The target is a DUF3572 family protein from Sphingosinicellaceae.

Target sequence: MGQGGHERTAPPAEGAANEAWDVLMLRALAVIVAEEHLRSRFLALTGYTPHDLVARAGRPDLRHAVADFLAGHEPDLRFVAARLGLEPRRLCAPC

Starting nanobody, numbered sequentially along the chain: QVKLQESGGGLVQPGESLTLSCAVSVRLPSIYLSGWYRQAPGKQREMVASISGDGTTKYLDSVKGRFTVSRDNTKNTVKLQMNSLKPEDTAIYYCNAIGTYSGILGEYWGQGTQVTVSS

Structure prediction before any mutation:
Amino acid sequence: MGQGGHERTAPPAEGAANEAWDVLMLRALAVIVAEEHLRSRFLALTGYTPHDLVARAGRPDLRHAVADFLAGHEPDLRFVAARLGLEPRRLCAPC
Amino acid sequence: QVKLQESGGGLVQPGESLTLSCAVSVRLPSIYLSGWYRQAPGKQREMVASISGDGTTKYLDSVKGRFTVSRDNTKNTVKLQMNSLKPEDTAIYYCNAIGTYSGILGEYWGQGTQVTVSS
């Protein structure tokens, strides 16, 4: 029946050409939260609490913290970009 | 556990309308963004329409005035009304939601529904 890699799970998140920066940061945050090692490092570096990741997900300060986190950690940037199906520059312009 | 299921796709002629619906299997206490993406063979995926937690909508330029996204939190559904369909709208349409479940932020995708507008 199915031949491709997408039928049983959500399709890989492929980058959309028209996604706004605030949407990309929210999607990146969702990836960070889903991966325990990224979540732990993000919390340790930023000082946010686990509650903040839920309560503040739509706020500009958290979006900027995500951007700073990705800009400072190339392996994490590449991991998140791959999970979103994007070139790393889409998530980090100065990179 | 959280599943998104699209319905309402099909084959139509130019100028006709379709309504896509996306059912979310459980209530999400907080939804920050939801909406619709599409992808045609050989093309990049596009964000077609989105609706944020506060109800703000945004649309791909080529669908403005023809497509309308809406969300009904009491029914756990997101809908895309597609009017004046064109062959260029032919694609697989995916619903997407970013929200919390069990205190955890997540991003969720449907499996996609085909929309084909005959040429």

All structures and binding outcomes described here are computed predictions rather than measurements.

The call for L105W/G106Y is that predicted binding falls sharply. In the starting design, Leu105 of the binder's CDR3 rests against target Leu29, Ala30 and Ala57, while Gly106 only grazes Ala30. The variant yields no reliable complex. Two adjacent aromatic rings may be too bulky for this helical surface, although their effects cannot be separated. The starting design remains the incumbent.

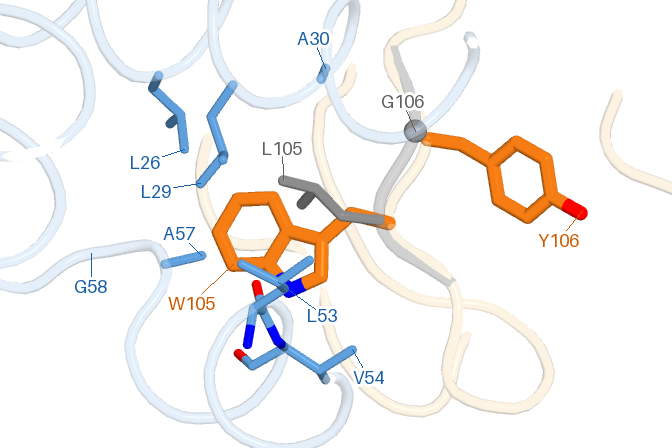
L105W/G106Y overlaid on the incumbent's pose near target Leu29, Ala30 and Ala57, with old side chains gray, new ones orange and target residues blue. Each close-up shows one of several predicted models, with close polar atoms joined by dashes; the discussion ignores those that don't recur across predictions.

I98D is predicted to make the binder much worse at binding the target. Ile98 in CDR3 lies against target Leu26 and Arg27, and with aspartate in its place no dependable pose emerges. A carboxylate might seem a good partner for the arginine, but it probably cannot replace nonpolar contact with the leucine and is costly to withdraw from water. Ile98 stays.

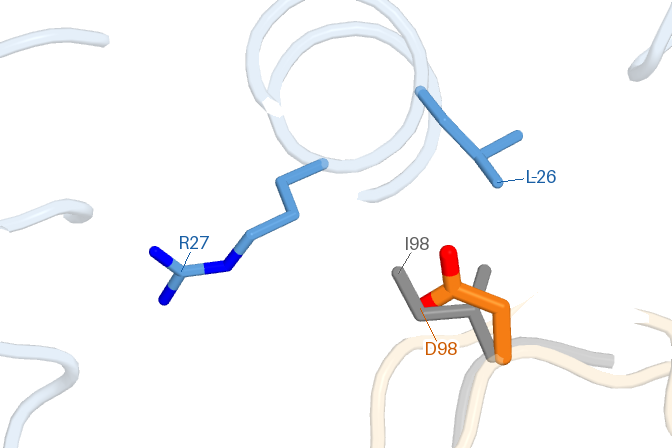
I98D overlaid on the incumbent's pose, with target Leu26 and Arg27.

Taken alone, Y32F may well bind about as tightly as the incumbent, according to the prediction. Tyr32 in CDR1 hydrogen-bonds to the backbone of target Val54 and sits against Ala57 and Gly58. Phenylalanine loses that bond, keeps the packing and also reaches Leu26, while binder Tyr94 parts from target Pro11. The hydroxyl appears dispensable here, or the added packing offsets its loss. The incumbent is unchanged.

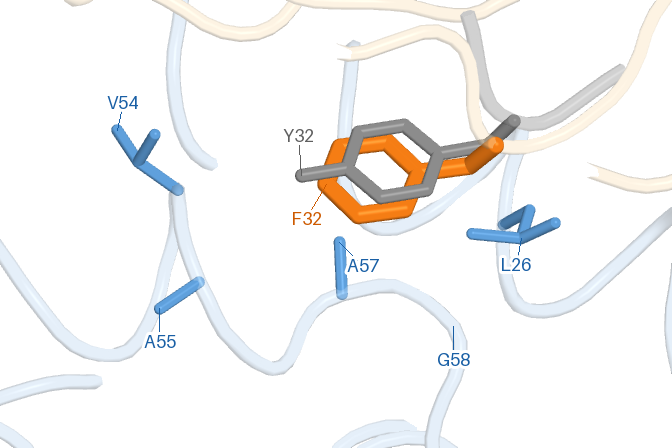
Y32F, with target Leu26, Val54, Ala57 and Gly58.

In the I98E/L105Q variant, the modelled association is far weaker than in the incumbent. The substitutions put polar groups where binder Ile98 meets target Leu26 and Arg27 and where Leu105 meets Leu29, Ala30 and Ala57. No credible pose is found. The result is consistent with a largely hydrophobic patch that needs nonpolar partners, though neither substitution is isolated. Both are discarded.

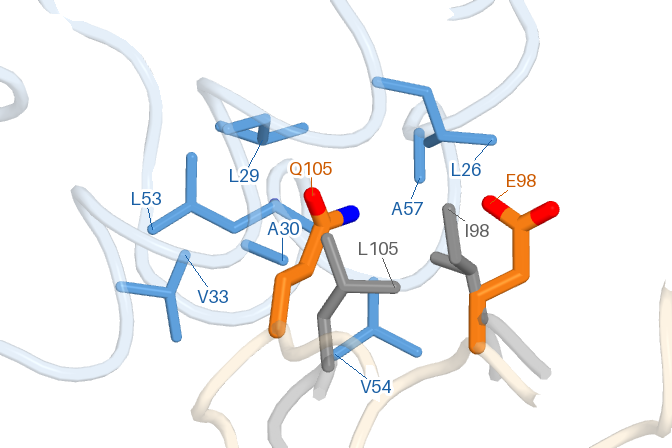
I98E/L105Q overlaid on the incumbent's pose, with target Leu26, Leu29, Ala30 and Ala57.

For I98V, the call is a decline in predicted binding. Valine, one carbon shorter than isoleucine, still touches target Leu26 but no longer reaches Arg27. New contacts of binder Leu33 with target Leu26 and binder Met47 with target Glu19 do not make up the difference, and Tyr94 again leaves Pro11. Position 98 seems to need the reach of isoleucine as well as its nonpolar character, and Ile98 is kept.

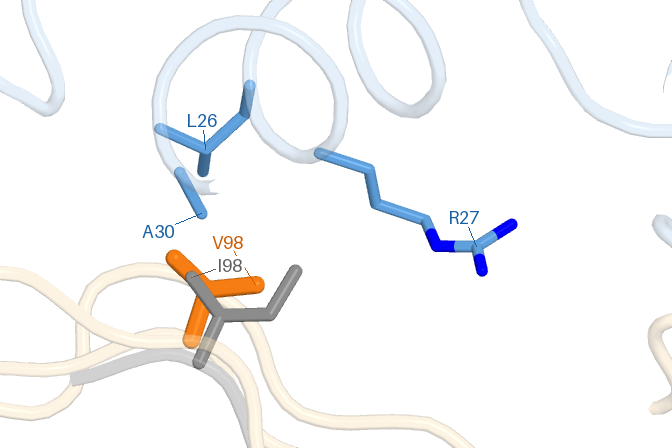
I98V, with target Leu26, Arg27 and Ala30.

L33G/E107I gives a binder that is expected to bind far less well. Glycine removes the CDR1 side chain that covers target Val23, and isoleucine removes the CDR3 carboxylate that forms a salt bridge with target Arg27. The complex cannot be modelled with confidence. Either loss could be responsible, and neither substitution is retained.

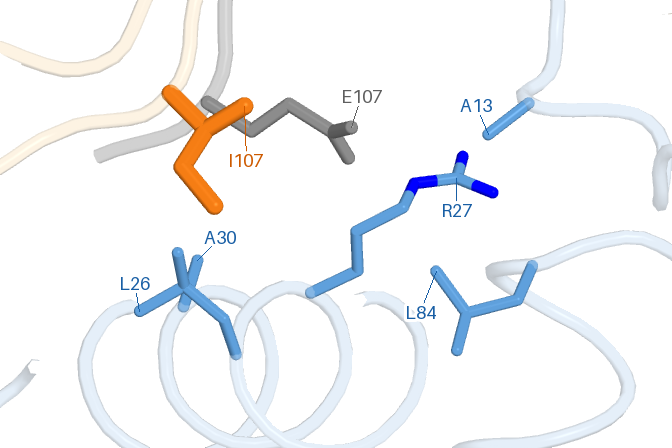
E107I overlaid on the incumbent's pose, with target Leu26, Arg27 and Ala30.

On its own, E107Q may well bind more tightly than the incumbent in the model. The salt bridge to target Arg27 gives way to hydrogen bonds with both Arg27 and Glu14, and the glutamine lies against Arg27 and Ala30. An amide can donate as well as accept hydrogen bonds, which may suit a site between oppositely charged residues.

The surrounding interface also rearranges. Binder Tyr32 reaches target Leu26, Tyr37 bonds to Arg27, and Arg45 bonds to the Ala13 backbone. Meanwhile, binder Gln39 releases target Glu14, and Tyr94 and Trp109 leave Pro11. The gain may therefore be partly indirect. This variant becomes the incumbent.

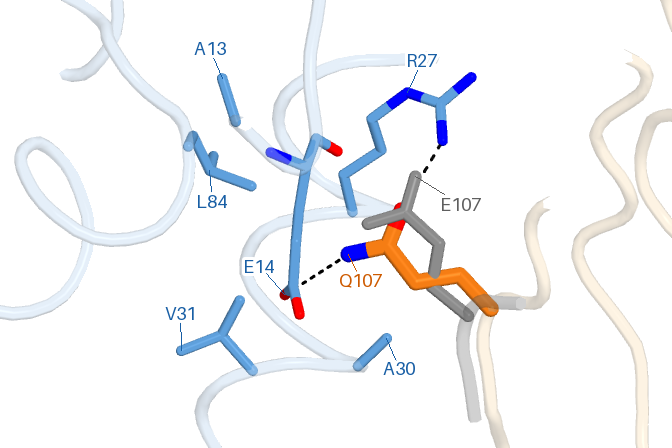
E107Q, with target Ala13, Glu14, Arg27 and Ala30.

With K58R/L105I, the predicted association is stronger than in the incumbent. Lys58 in CDR2 only brushes target Ala20 and Asp22, whereas arginine rests on Ala20 and forms a salt bridge with Asp22. At binder position 105, isoleucine keeps target Leu29 and Ala30 and exchanges Ala57 for Leu53 and Val54. Binder Tyr32 loses touch with target Gly58. Both the new ion pair and the contact with larger hydrophobic residues are plausible contributors, and the two substitutions are carried forward together.

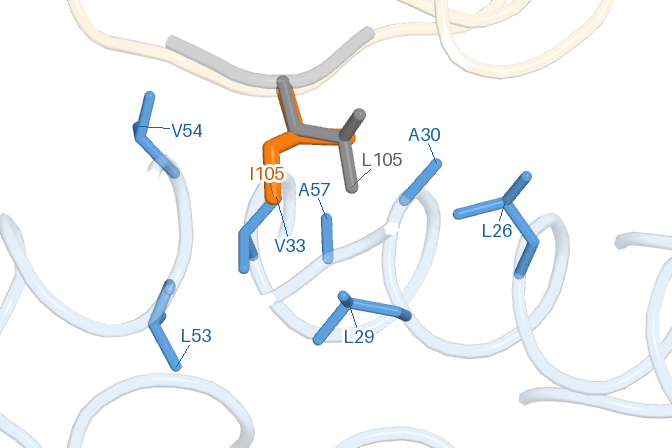
L105I, with target Leu29, Ala30, Leu53, Val54 and Ala57.

The call for T100S/Q107D is that predicted binding rises. Serine at CDR3 position 100 gives up most of the contact that threonine makes with target Val54. Aspartate at 107 trades the glutamine's hydrogen bond and packing for a salt bridge with target Arg27, and framework Gln44 gains a hydrogen bond to the backbone of target Gly15. The short carboxylate may meet Arg27 in a better geometry than the original glutamate, but the serine's share of the effect is unknown. Both substitutions enter the incumbent.

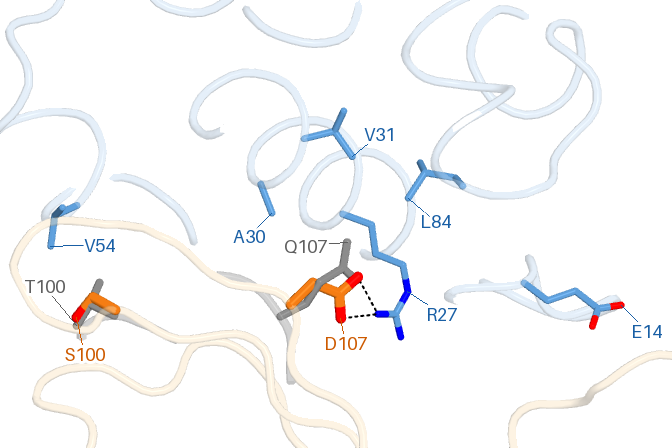
T100S/Q107D, with target Glu14, Arg27, Ala30 and Val54.

D107Y is expected to leave the binder much poorer at binding. The salt bridge disappears, the tyrosine makes only glancing contact with target Arg27, and the binder shifts on the target. Binder Tyr37 loses its bond to Arg27 and Gln44 separates from target Gly15 and Ala17, although Tyr32 regains target Gly58. A large ring at this position apparently disturbs the nearby framework contacts as well as its own. Asp107 is retained.

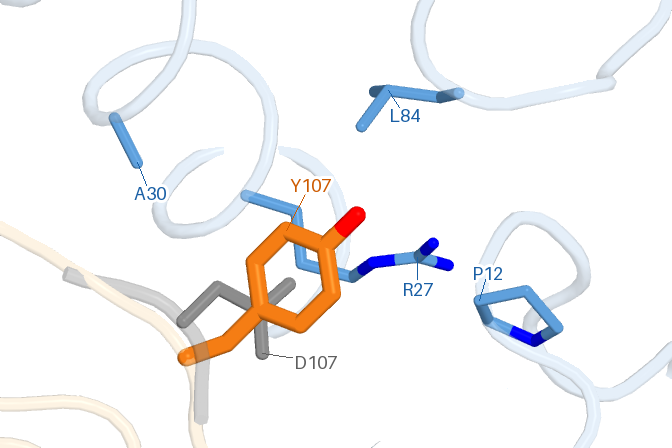
D107Y, with target Pro12, Arg27, Ala30 and Leu84.

Taken together, D107Y/Y108E may well bind far less tightly than the incumbent, the model indicates. Here Tyr107 does lie against target Arg27 and hydrogen-bond to it, while binder position 108 makes no consistent contact as either residue. The pose again moves, with the same losses at Tyr37 and Gln44. Binder Leu33, Met47 and Ile105 pick up target Leu26, Val23 and Val33, respectively, without rescuing the result. A bond to Arg27 thus seems insufficient when it comes from so bulky a residue. The incumbent stands.

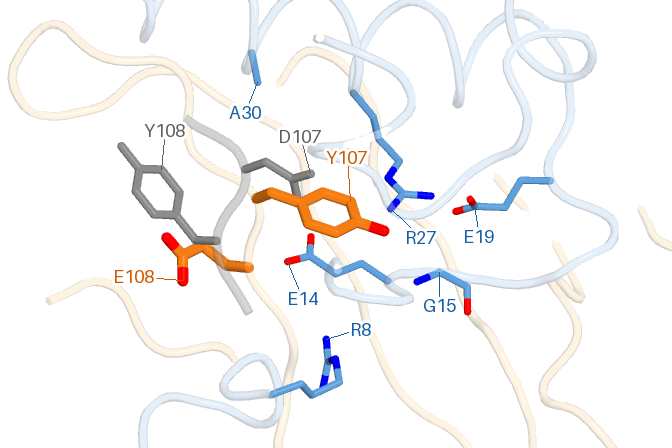
D107Y/Y108E, with target Arg8, Glu14, Glu19 and Arg27.

In the Y32W/D107A variant, the computed association is much weaker than in the incumbent. Tryptophan keeps the contacts with target Leu26 and Ala57 but lacks the tyrosine's bond to the Val54 backbone, and alanine cannot pair with Arg27. In the displaced pose, binder Ser100 meets target Val54, Ile105 exchanges Leu29 for Val33, and Gln44 releases Gly15. Loss of the polar partner for Arg27 is a likely factor, but the larger ring may also contribute. Neither substitution is kept.

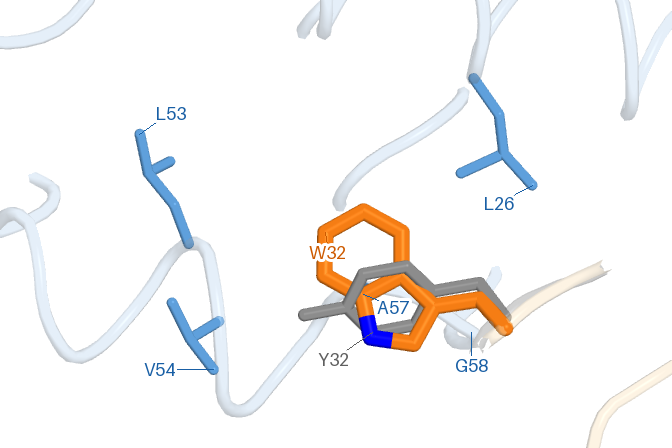
Y32W, with target Leu26, Val54, Ala57 and Gly58.

For Y32M/G103Y, the call is lower predicted binding. Methionine preserves contact with target Leu26 and Ala57, but offers neither a ring nor a hydrogen bond to Val54. Gly103 in CDR3 merely skims Val54, and its replacement tyrosine settles against target His51. Val54 gains contact with binder Ser100 and loses it with Ile105. Since Y32F loses the same hydrogen bond without penalty in the starting design, the missing ring or a rearranged CDR3 may matter more. The incumbent is unchanged.

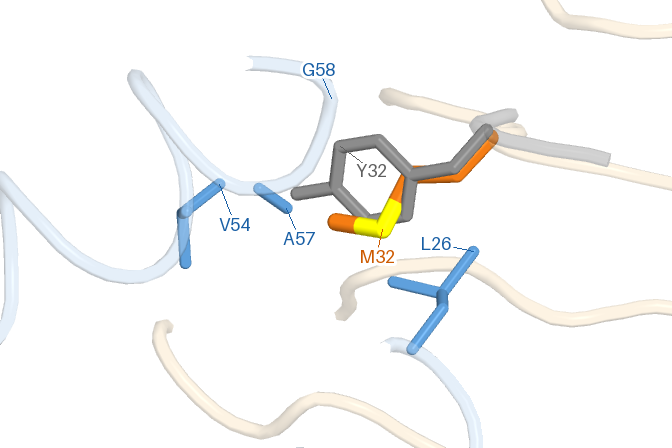
Y32M, with target Leu26, Val54, Ala57 and Gly58.

R58G/I105F makes the binder worse at engaging the target in the model. Glycine abolishes the salt bridge to target Asp22. Phenylalanine keeps target Leu29 and Ala30 but touches Leu26 and Ala57 in place of Leu53 and Val54. The pose shifts, and binder Tyr32 moves from target Leu26 to Gly58. The ring may compete with Tyr32 for Leu26, though the lost ion pair could equally explain the decline. Arg58 and Ile105 stay.

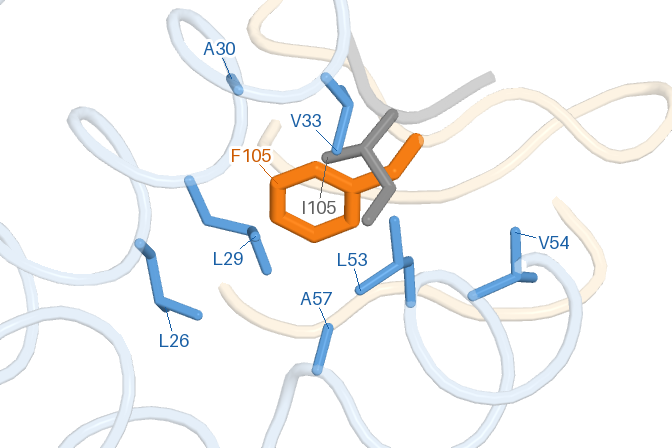
I105F, with target Leu26, Leu29, Ala30, Leu53, Val54 and Ala57.

As a pair, Y32W/Y108Q may well bind much less tightly than the incumbent, by prediction. Tryptophan retains only the contact with target Ala57, losing Leu26 and the bond to the Val54 backbone, and binder Ile105 also parts from Val54. Position 108 has no persistent target contact before or after. This points toward a poor fit of the indole, although an indirect effect of Gln108 on CDR3 cannot be excluded. The variant is set aside.

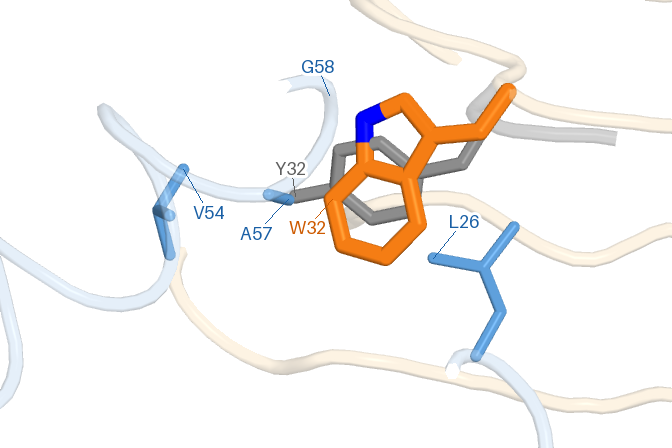
Y32W, with target Leu26, Val54, Ala57 and Gly58.

In the Y32L/I98Y variant, predicted binding is far weaker than in the incumbent. Binder Tyr32 and Ile98 both rest on target Leu26, with Tyr32 also engaging Ala57 and Val54, and Ile98 also engaging Arg27. Once both are replaced, no trustworthy pose remains. Removing a ring on one side of Leu26 and adding one on the other probably spoils the fit, though neither effect is isolated. The incumbent is retained.

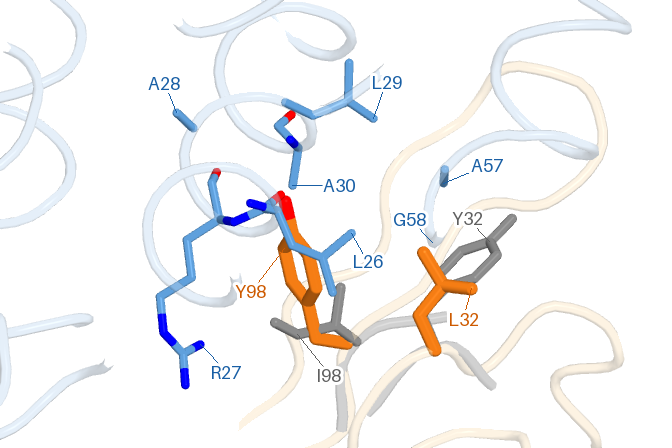
Y32L/I98Y overlaid on the incumbent's pose, with target Leu26, Arg27, Ala57 and Gly58.

The best design overall carries K58R/T100S/L105I/E107D relative to the start. It is predicted to bind far better than the starting nanobody, with a confidently modelled interface.

Final sequence: QVKLQESGGGLVQPGESLTLSCAVSVRLPSIYLSGWYRQAPGKQREMVASISGDGTTRYLDSVKGRFTVSRDNTKNTVKLQMNSLKPEDTAIYYCNAIGSYSGIIGDYWGQGTQVTVSS

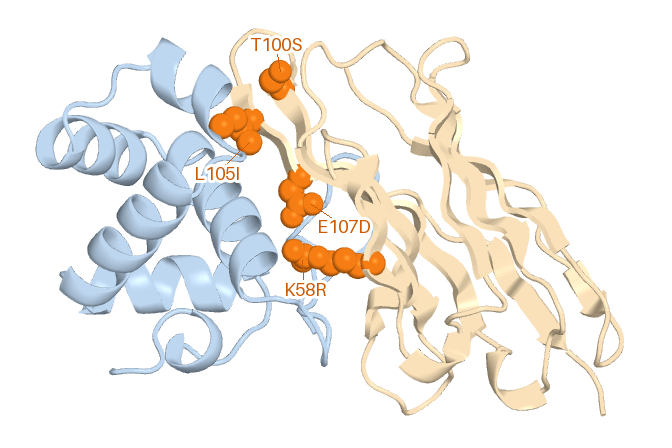
The final complex, with the target pale blue, the binder pale orange and side chains that differ from the start shown as orange spheres.

The predictions favor a binder that covers the target's hydrophobic helical surface with closely fitting side chains. Isoleucine is preferred at binder position 98, against target Leu26 and Arg27. A branched aliphatic residue suits position 105, where isoleucine meets Leu29, Ala30, Leu53 and Val54. Position 32 accepts a single aromatic ring near Leu26 and Ala57, with tyrosine and phenylalanine comparable in the starting design, and Leu33 covers target Val23.

The favored polar contacts center on target Arg27, which pairs with binder Asp107, hydrogen-bonds to Tyr37 and Asn96, and lies against Trp109. Position 107 does best with a compact polar residue, aspartate or glutamine. Binder Arg58 adds a salt bridge to target Asp22. Framework residues Tyr37, Gln44, Arg45, Met47 and Tyr94 hold the target loop between Pro11 and Glu19, although their importance is not tested directly.

The predictions argue against shortening or charging position 98 and against tyrosine at 107. Less certainly, because the evidence comes from paired substitutions, they disfavor tryptophan or nonaromatic residues at 32, aromatic or polar residues at 105, nonpolar residues at 107, and glycine at 33 or 58.